User: What surface of the target, a putative transketolase from Pseudomonadota, does this nanobody cover?

Target: MLIISSGLMTMRALEAAEKLRADNIGVAVLHVPTIKPLDEKAIIEQASKPGRLVVTAENHTAVGGLGEAVAALLMRKGVRCELDSVGLPDAFPVSRRPADPHDRYGISTAKIVEKIKYRLR

Starting nanobody: EVQLVESGGGLVQPGRSLTLSCAASGFTVSNYLMGWYRQAPGKQRELVAAIYSGETFYADSVKGRFTISRDNAKNSIYLQMNSLRPEDTALYYCARSPGSYDDGYNTYWGQGTQVTVSS

Advisor: It covers two helices, a strand and nearby loops. All structures and outcomes here come from computation, not experiment. Numbering runs sequentially along each chain, without an antibody scheme.

User: The first trial makes the binder replacements S53D, S100I, D103S and Y105D. Both serines make only glancing contact, D103 bonds to target Q46 and K49, and Y105 rests on target A42 and E45. Is the predicted effect on affinity positive, negative or null?

Advisor: About null, so the start remains the baseline. In a shifted pose, I100 pairs backbones with target V29 and meets L30 and Q46. That may offset losing D103's bonds and placing D105 near the acidic target E45.

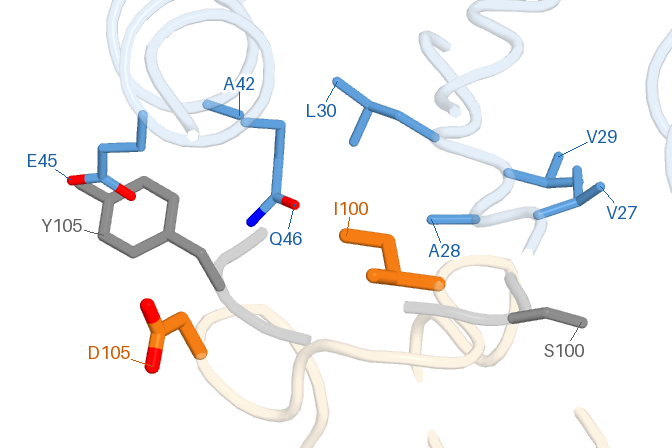
Y105D and S100I near target V29, L30 and E45, with old side chains gray, new ones orange and target residues blue. In every panel, a dashed line is a polar contact in that particular model; the text goes by what most predictions agree on, which may be fewer bonds.

User: Next come Y32W, S53L, E55I and N106R. E55 forms a salt bridge with target R12, and N106 hydrogen-bonds to target D39. What do these do to predicted affinity?

Advisor: They reduce it sharply. No reliable pose emerges, so blaming the lost polar partners is only an inference.

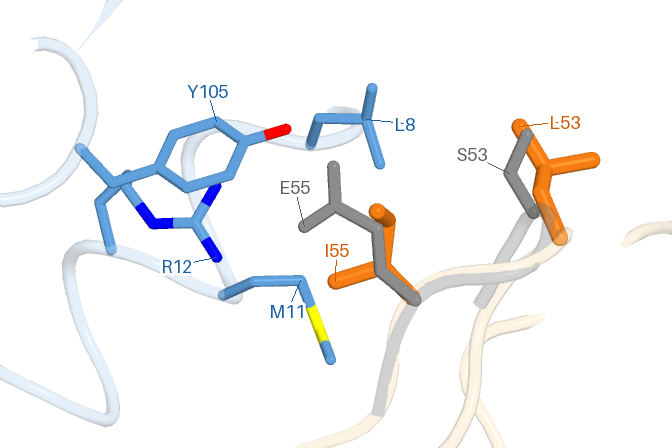
E55I and S53L overlaid on the baseline pose, near target L8, M11 and R12.

User: F57 lies against target L14 and E15, while P98 grazes the strand. What affinity change is expected for F57Y, P98D, S100I and Y105D?

Advisor: None to speak of. The pose shifts, Y57 hydrogen-bonds to target E18, and binder G99 and Y101 pair with the strand's backbone. These gains may balance the contacts lost at binder positions 98 and 105.

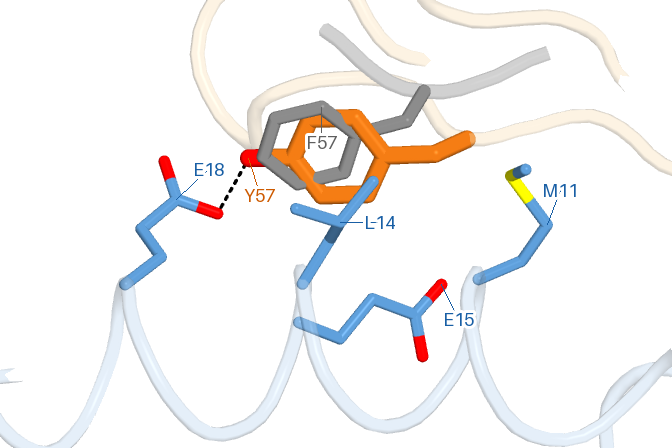
F57Y beside target M11, L14, E15 and E18.

User: Y52 sits against target G7. What verdict would you give Y52R, F57Q, S100P and Y105R?

Advisor: Unfavourable; predicted binding falls steeply, with no dependable pose. Removing three aromatic rings together probably costs too much packing.

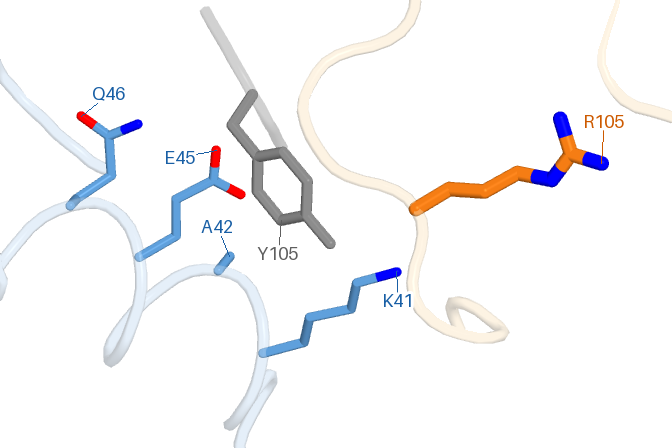
Y105R overlaid on the baseline pose, near target K41, A42 and E45.

User: L33 nestles against target T10, M11 and H31, while S97 has no steady partner. Are L33H, S53R, S97R and Y105T positive, negative or null for predicted affinity?

Advisor: Strongly negative. The binder's placement is uncertain, but histidine may suit leucine's niche poorly, and arginine may crowd the base of CDR3.

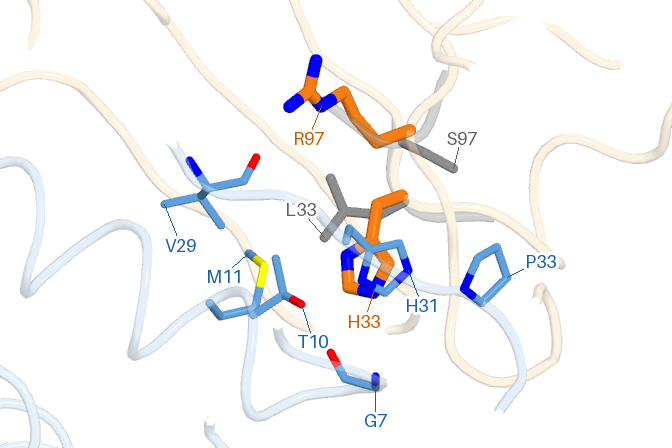
L33H and S97R overlaid on the baseline pose, near target T10, M11 and H31.

User: What do just S97I and Y105D do, replacing that serine and the ring on target A42 and E45?

Advisor: They greatly reduce predicted affinity and leave the pose unresolved. Y105D appears in two neutral trials, so suspicion falls on S97I, although S100I may compensate in both of those.

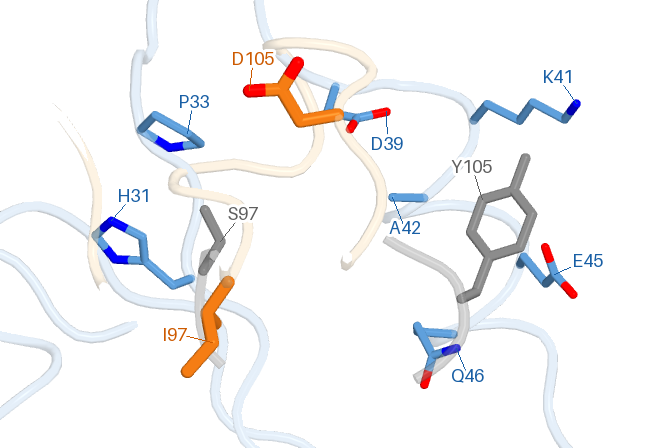
Y105D and S97I overlaid on the baseline pose, near target H31, A42 and E45.

User: Y32 has no regular contact, and A50 brushes target M11 and L14. What affinity change is expected from Y32T, A50T, Y52F and Y105N?

Advisor: A decrease. Three tyrosines change together, and without a trustworthy pose the contacts cannot explain the loss.

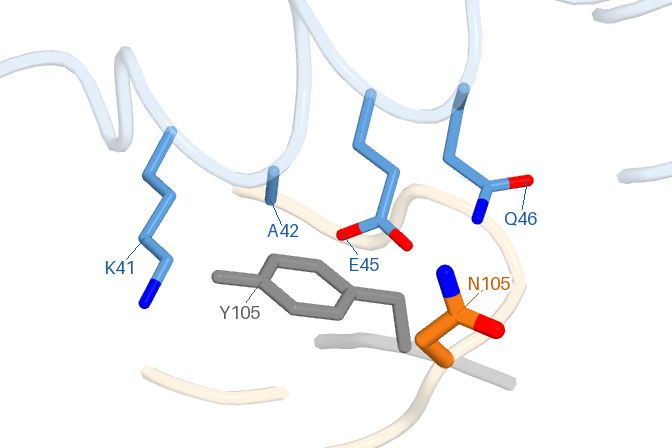
Y105N overlaid on the baseline pose, near target A42, E45 and Q46.

User: D102 forms a salt bridge with target R52. What is the verdict on S97R, S100N, D102L and N106H?

Advisor: Unfavourable; predicted binding drops sharply, and no clear pose forms. Bulk at position 97 is again suspect, as is losing the salt bridge.

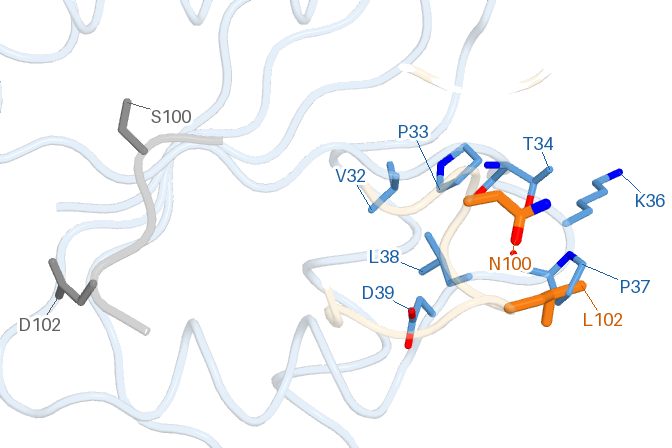
S100N and D102L overlaid on the baseline pose, near target P33, K36 and D39.

User: L33I, F57Y, S97I and Y105E alter residues touching both target helices. Is the predicted effect positive, negative or null?

Advisor: Very negative, with no settled pose. Every trial enlarging S97 fares badly, suggesting that CDR3 needs a small residue there, though none tests it alone.

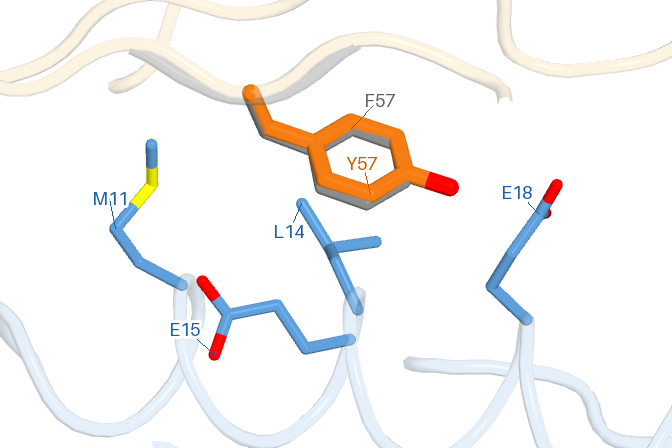
F57Y overlaid on the baseline pose, near target L14, E15 and E18.

User: G99 skims target L14 and V29, and Y101 skims target Q46. What do G99P, Y101K, D102S and N106E do to predicted affinity?

Advisor: They reduce it. The pose is uncertain, but proline may constrain the loop, and E106 may repel target D39.

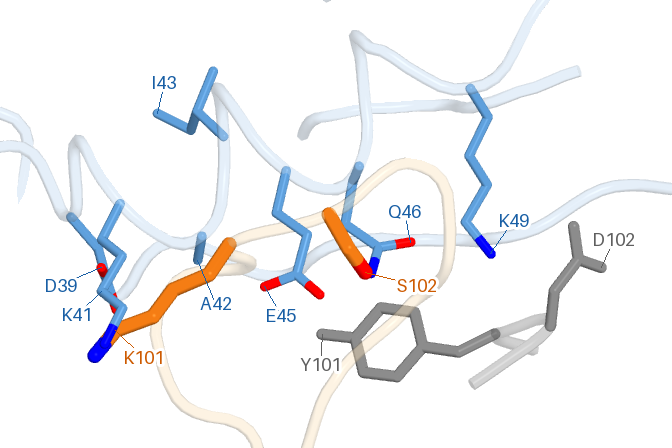
Y101K and D102S overlaid on the baseline pose, near target E45, Q46 and K49.

User: N31 and I51 lack steady contacts, while P98 and S100 only graze the target strand. What affinity change is expected for N31D, I51M, P98N and S100L?

Advisor: An increase, and this becomes the baseline. In a shifted pose, N98 and L100 form backbone hydrogen bonds with target H31 and V29 respectively, and L100 packs against target L14 and V29. D31 stays free, and M51 brushes target M11.

Replacing proline supplies a backbone NH, and leucine suits a hydrophobic patch. Both plausibly help, although neither is isolated.

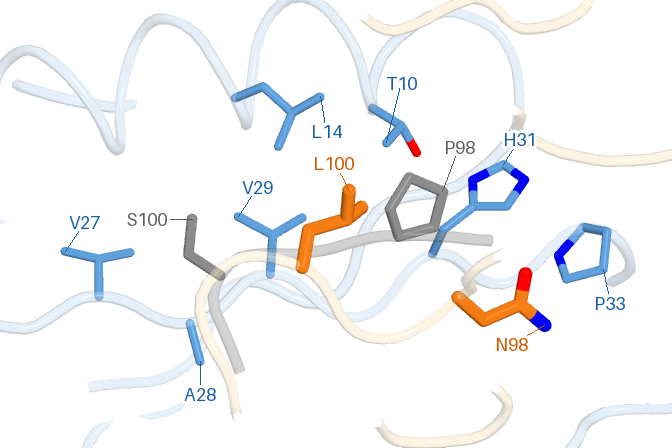
S100L and P98N beside target L14, V29 and H31.

User: In this baseline, Y52 contacts target G7 and H31, and F57 covers target L14 and E15. How would you judge Y52T with F57V?

Advisor: Unfavourable; predicted binding is far weaker, without a credible pose. The short, branched side chains probably cannot fill in for both rings.

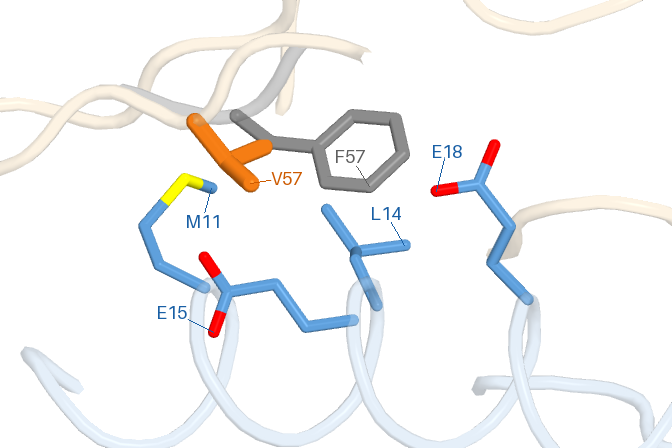
F57V beside target M11, L14 and E15.

User: A50 now rests on target M11, and N98 pairs with target H31. Are A50E, Y52N, S53L and N98Q positive, negative or null for predicted affinity?

Advisor: Strongly negative. No firm pose shows why, but a charge beside the methionine and the loss of Y52's ring are plausible causes.

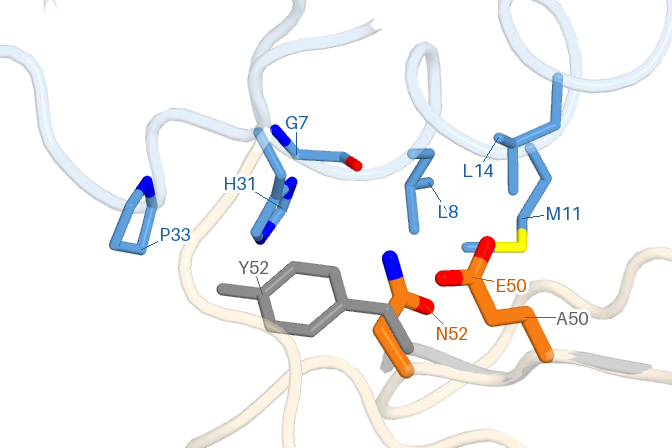
Y52N and A50E overlaid on the baseline pose, near target G7, M11 and H31.

User: A59 just reaches target E18. What does A59V do together with F57P, which takes the ring off target L14 and E15?

Advisor: The pair leaves predicted affinity about the same, and the baseline stands. The binder adopts a different pose, with P57 on target M11 and V59 on target M11 and E15. This repacking may compensate for the ring.

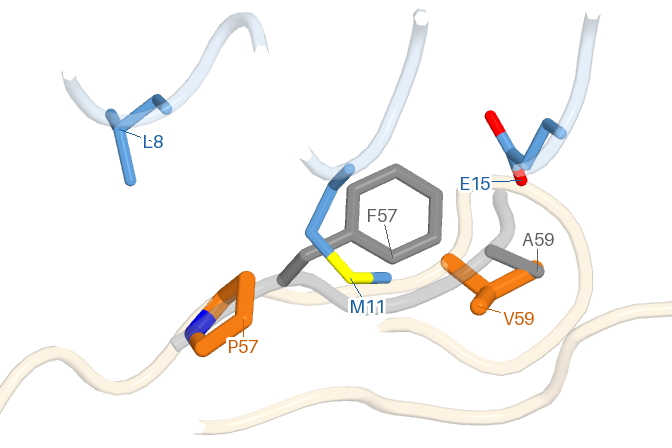
F57P and A59V near target L8, M11 and E15, with the old binder overlaid on the new pose.

User: M51 lightly touches target M11, and G104 has no stable partner. What affinity change is expected from M51I and G104D?

Advisor: A large increase, making this the baseline. The restored I51 still only brushes target M11, and D104 has no steady contact, so their own contacts don't explain it.

Elsewhere, L100 packs against target R21, D102 forms a salt bridge with that arginine, and Y101 settles on target Q46 while leaving L14. Binder E55 loses its contact with target Y105. Replacing a flexible glycine may steady CDR3, but I51 could also contribute.

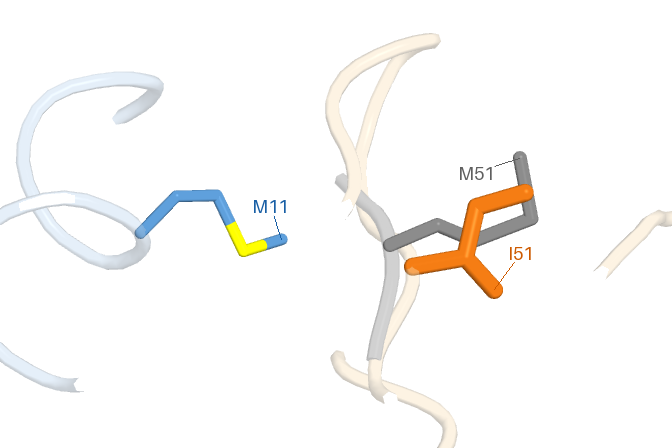
M51I beside target M11.

User: Binder Y105 now lies on target A42, E45 and Q46 and hydrogen-bonds to E45, while N98 still pairs with target H31. What is the verdict on N98Q and Y105E?

Advisor: Unfavourable; predicted binding falls a long way. Q98 keeps the backbone bond and adds contacts with target L30 and D39, though L100 loses its packing on target V29. E105 seems the likelier cause, trading the ring's contacts for a negative charge near target E45.

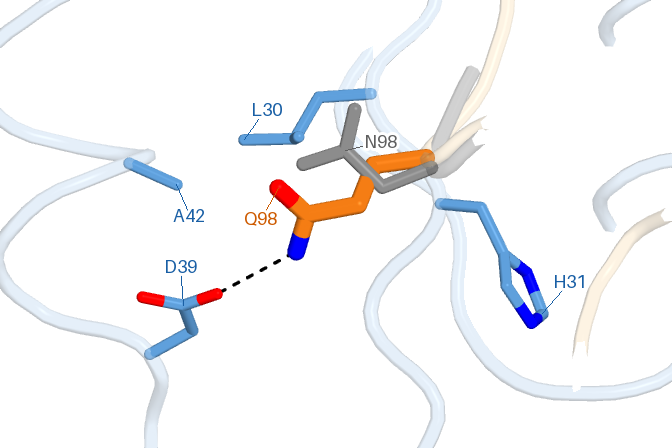
N98Q beside target L30, H31 and D39.

User: A50 only grazes target M11 and L14 here. Is A50I with Y105Q, replacing that same ring, positive, negative or null for predicted affinity?

Advisor: Strongly negative. I50 packs against both residues, but binder L47 and L100 lose contact with target L14, and Q105 scarcely reaches target E45 and Q46. Crowding at position 50, the missing ring or both may be responsible.

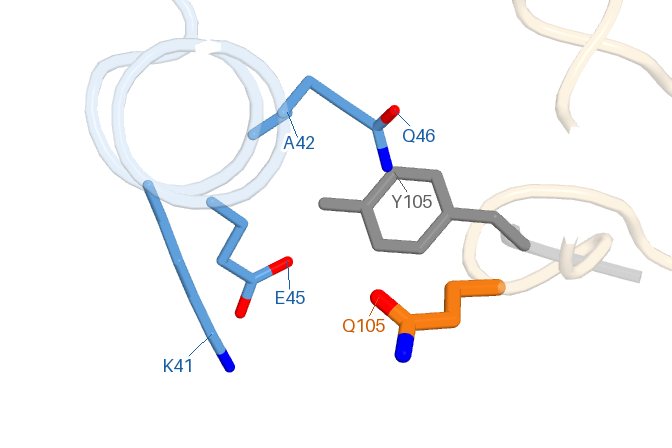
Y105Q beside target A42, E45 and Q46.

User: Which design is best overall?

Advisor: The baseline reached with M51I and G104D, which is predicted to bind far better than the start. Its net replacements are N31D, P98N, S100L and G104D.

Final sequence: EVQLVESGGGLVQPGRSLTLSCAASGFTVSDYLMGWYRQAPGKQRELVAAIYSGETFYADSVKGRFTISRDNAKNSIYLQMNSLRPEDTALYYCARSNGLYDDDYNTYWGQGTQVTVSS

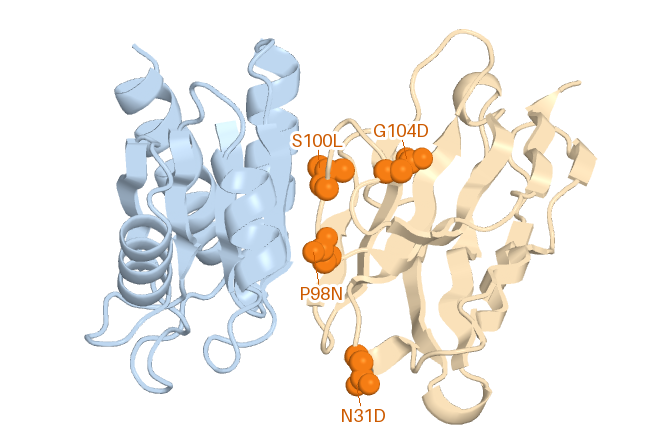
The final complex, with the target pale blue, the binder pale orange and side chains that differ from the start as orange spheres.

User: What does this target want from a binder?

Advisor: The predictions favor a CDR3 whose backbone pairs with target H31 and V29, through N98 and a hydrophobic L100 that also covers target L14. They favor an acidic D102 facing target R21, tyrosines at binder positions 101 and 105 against the helix bearing target Q46, and D104 together with I51. Around target G7 to E15, the binder's aliphatic L33 and L47 and aromatic Y52 and F57 supply much of the packing.

They disfavor enlarging binder S97 or A50, replacing Y52, or removing the binder's Y105 once it hydrogen-bonds to target E45. Every trial combines replacements, so these single-position preferences remain inferences.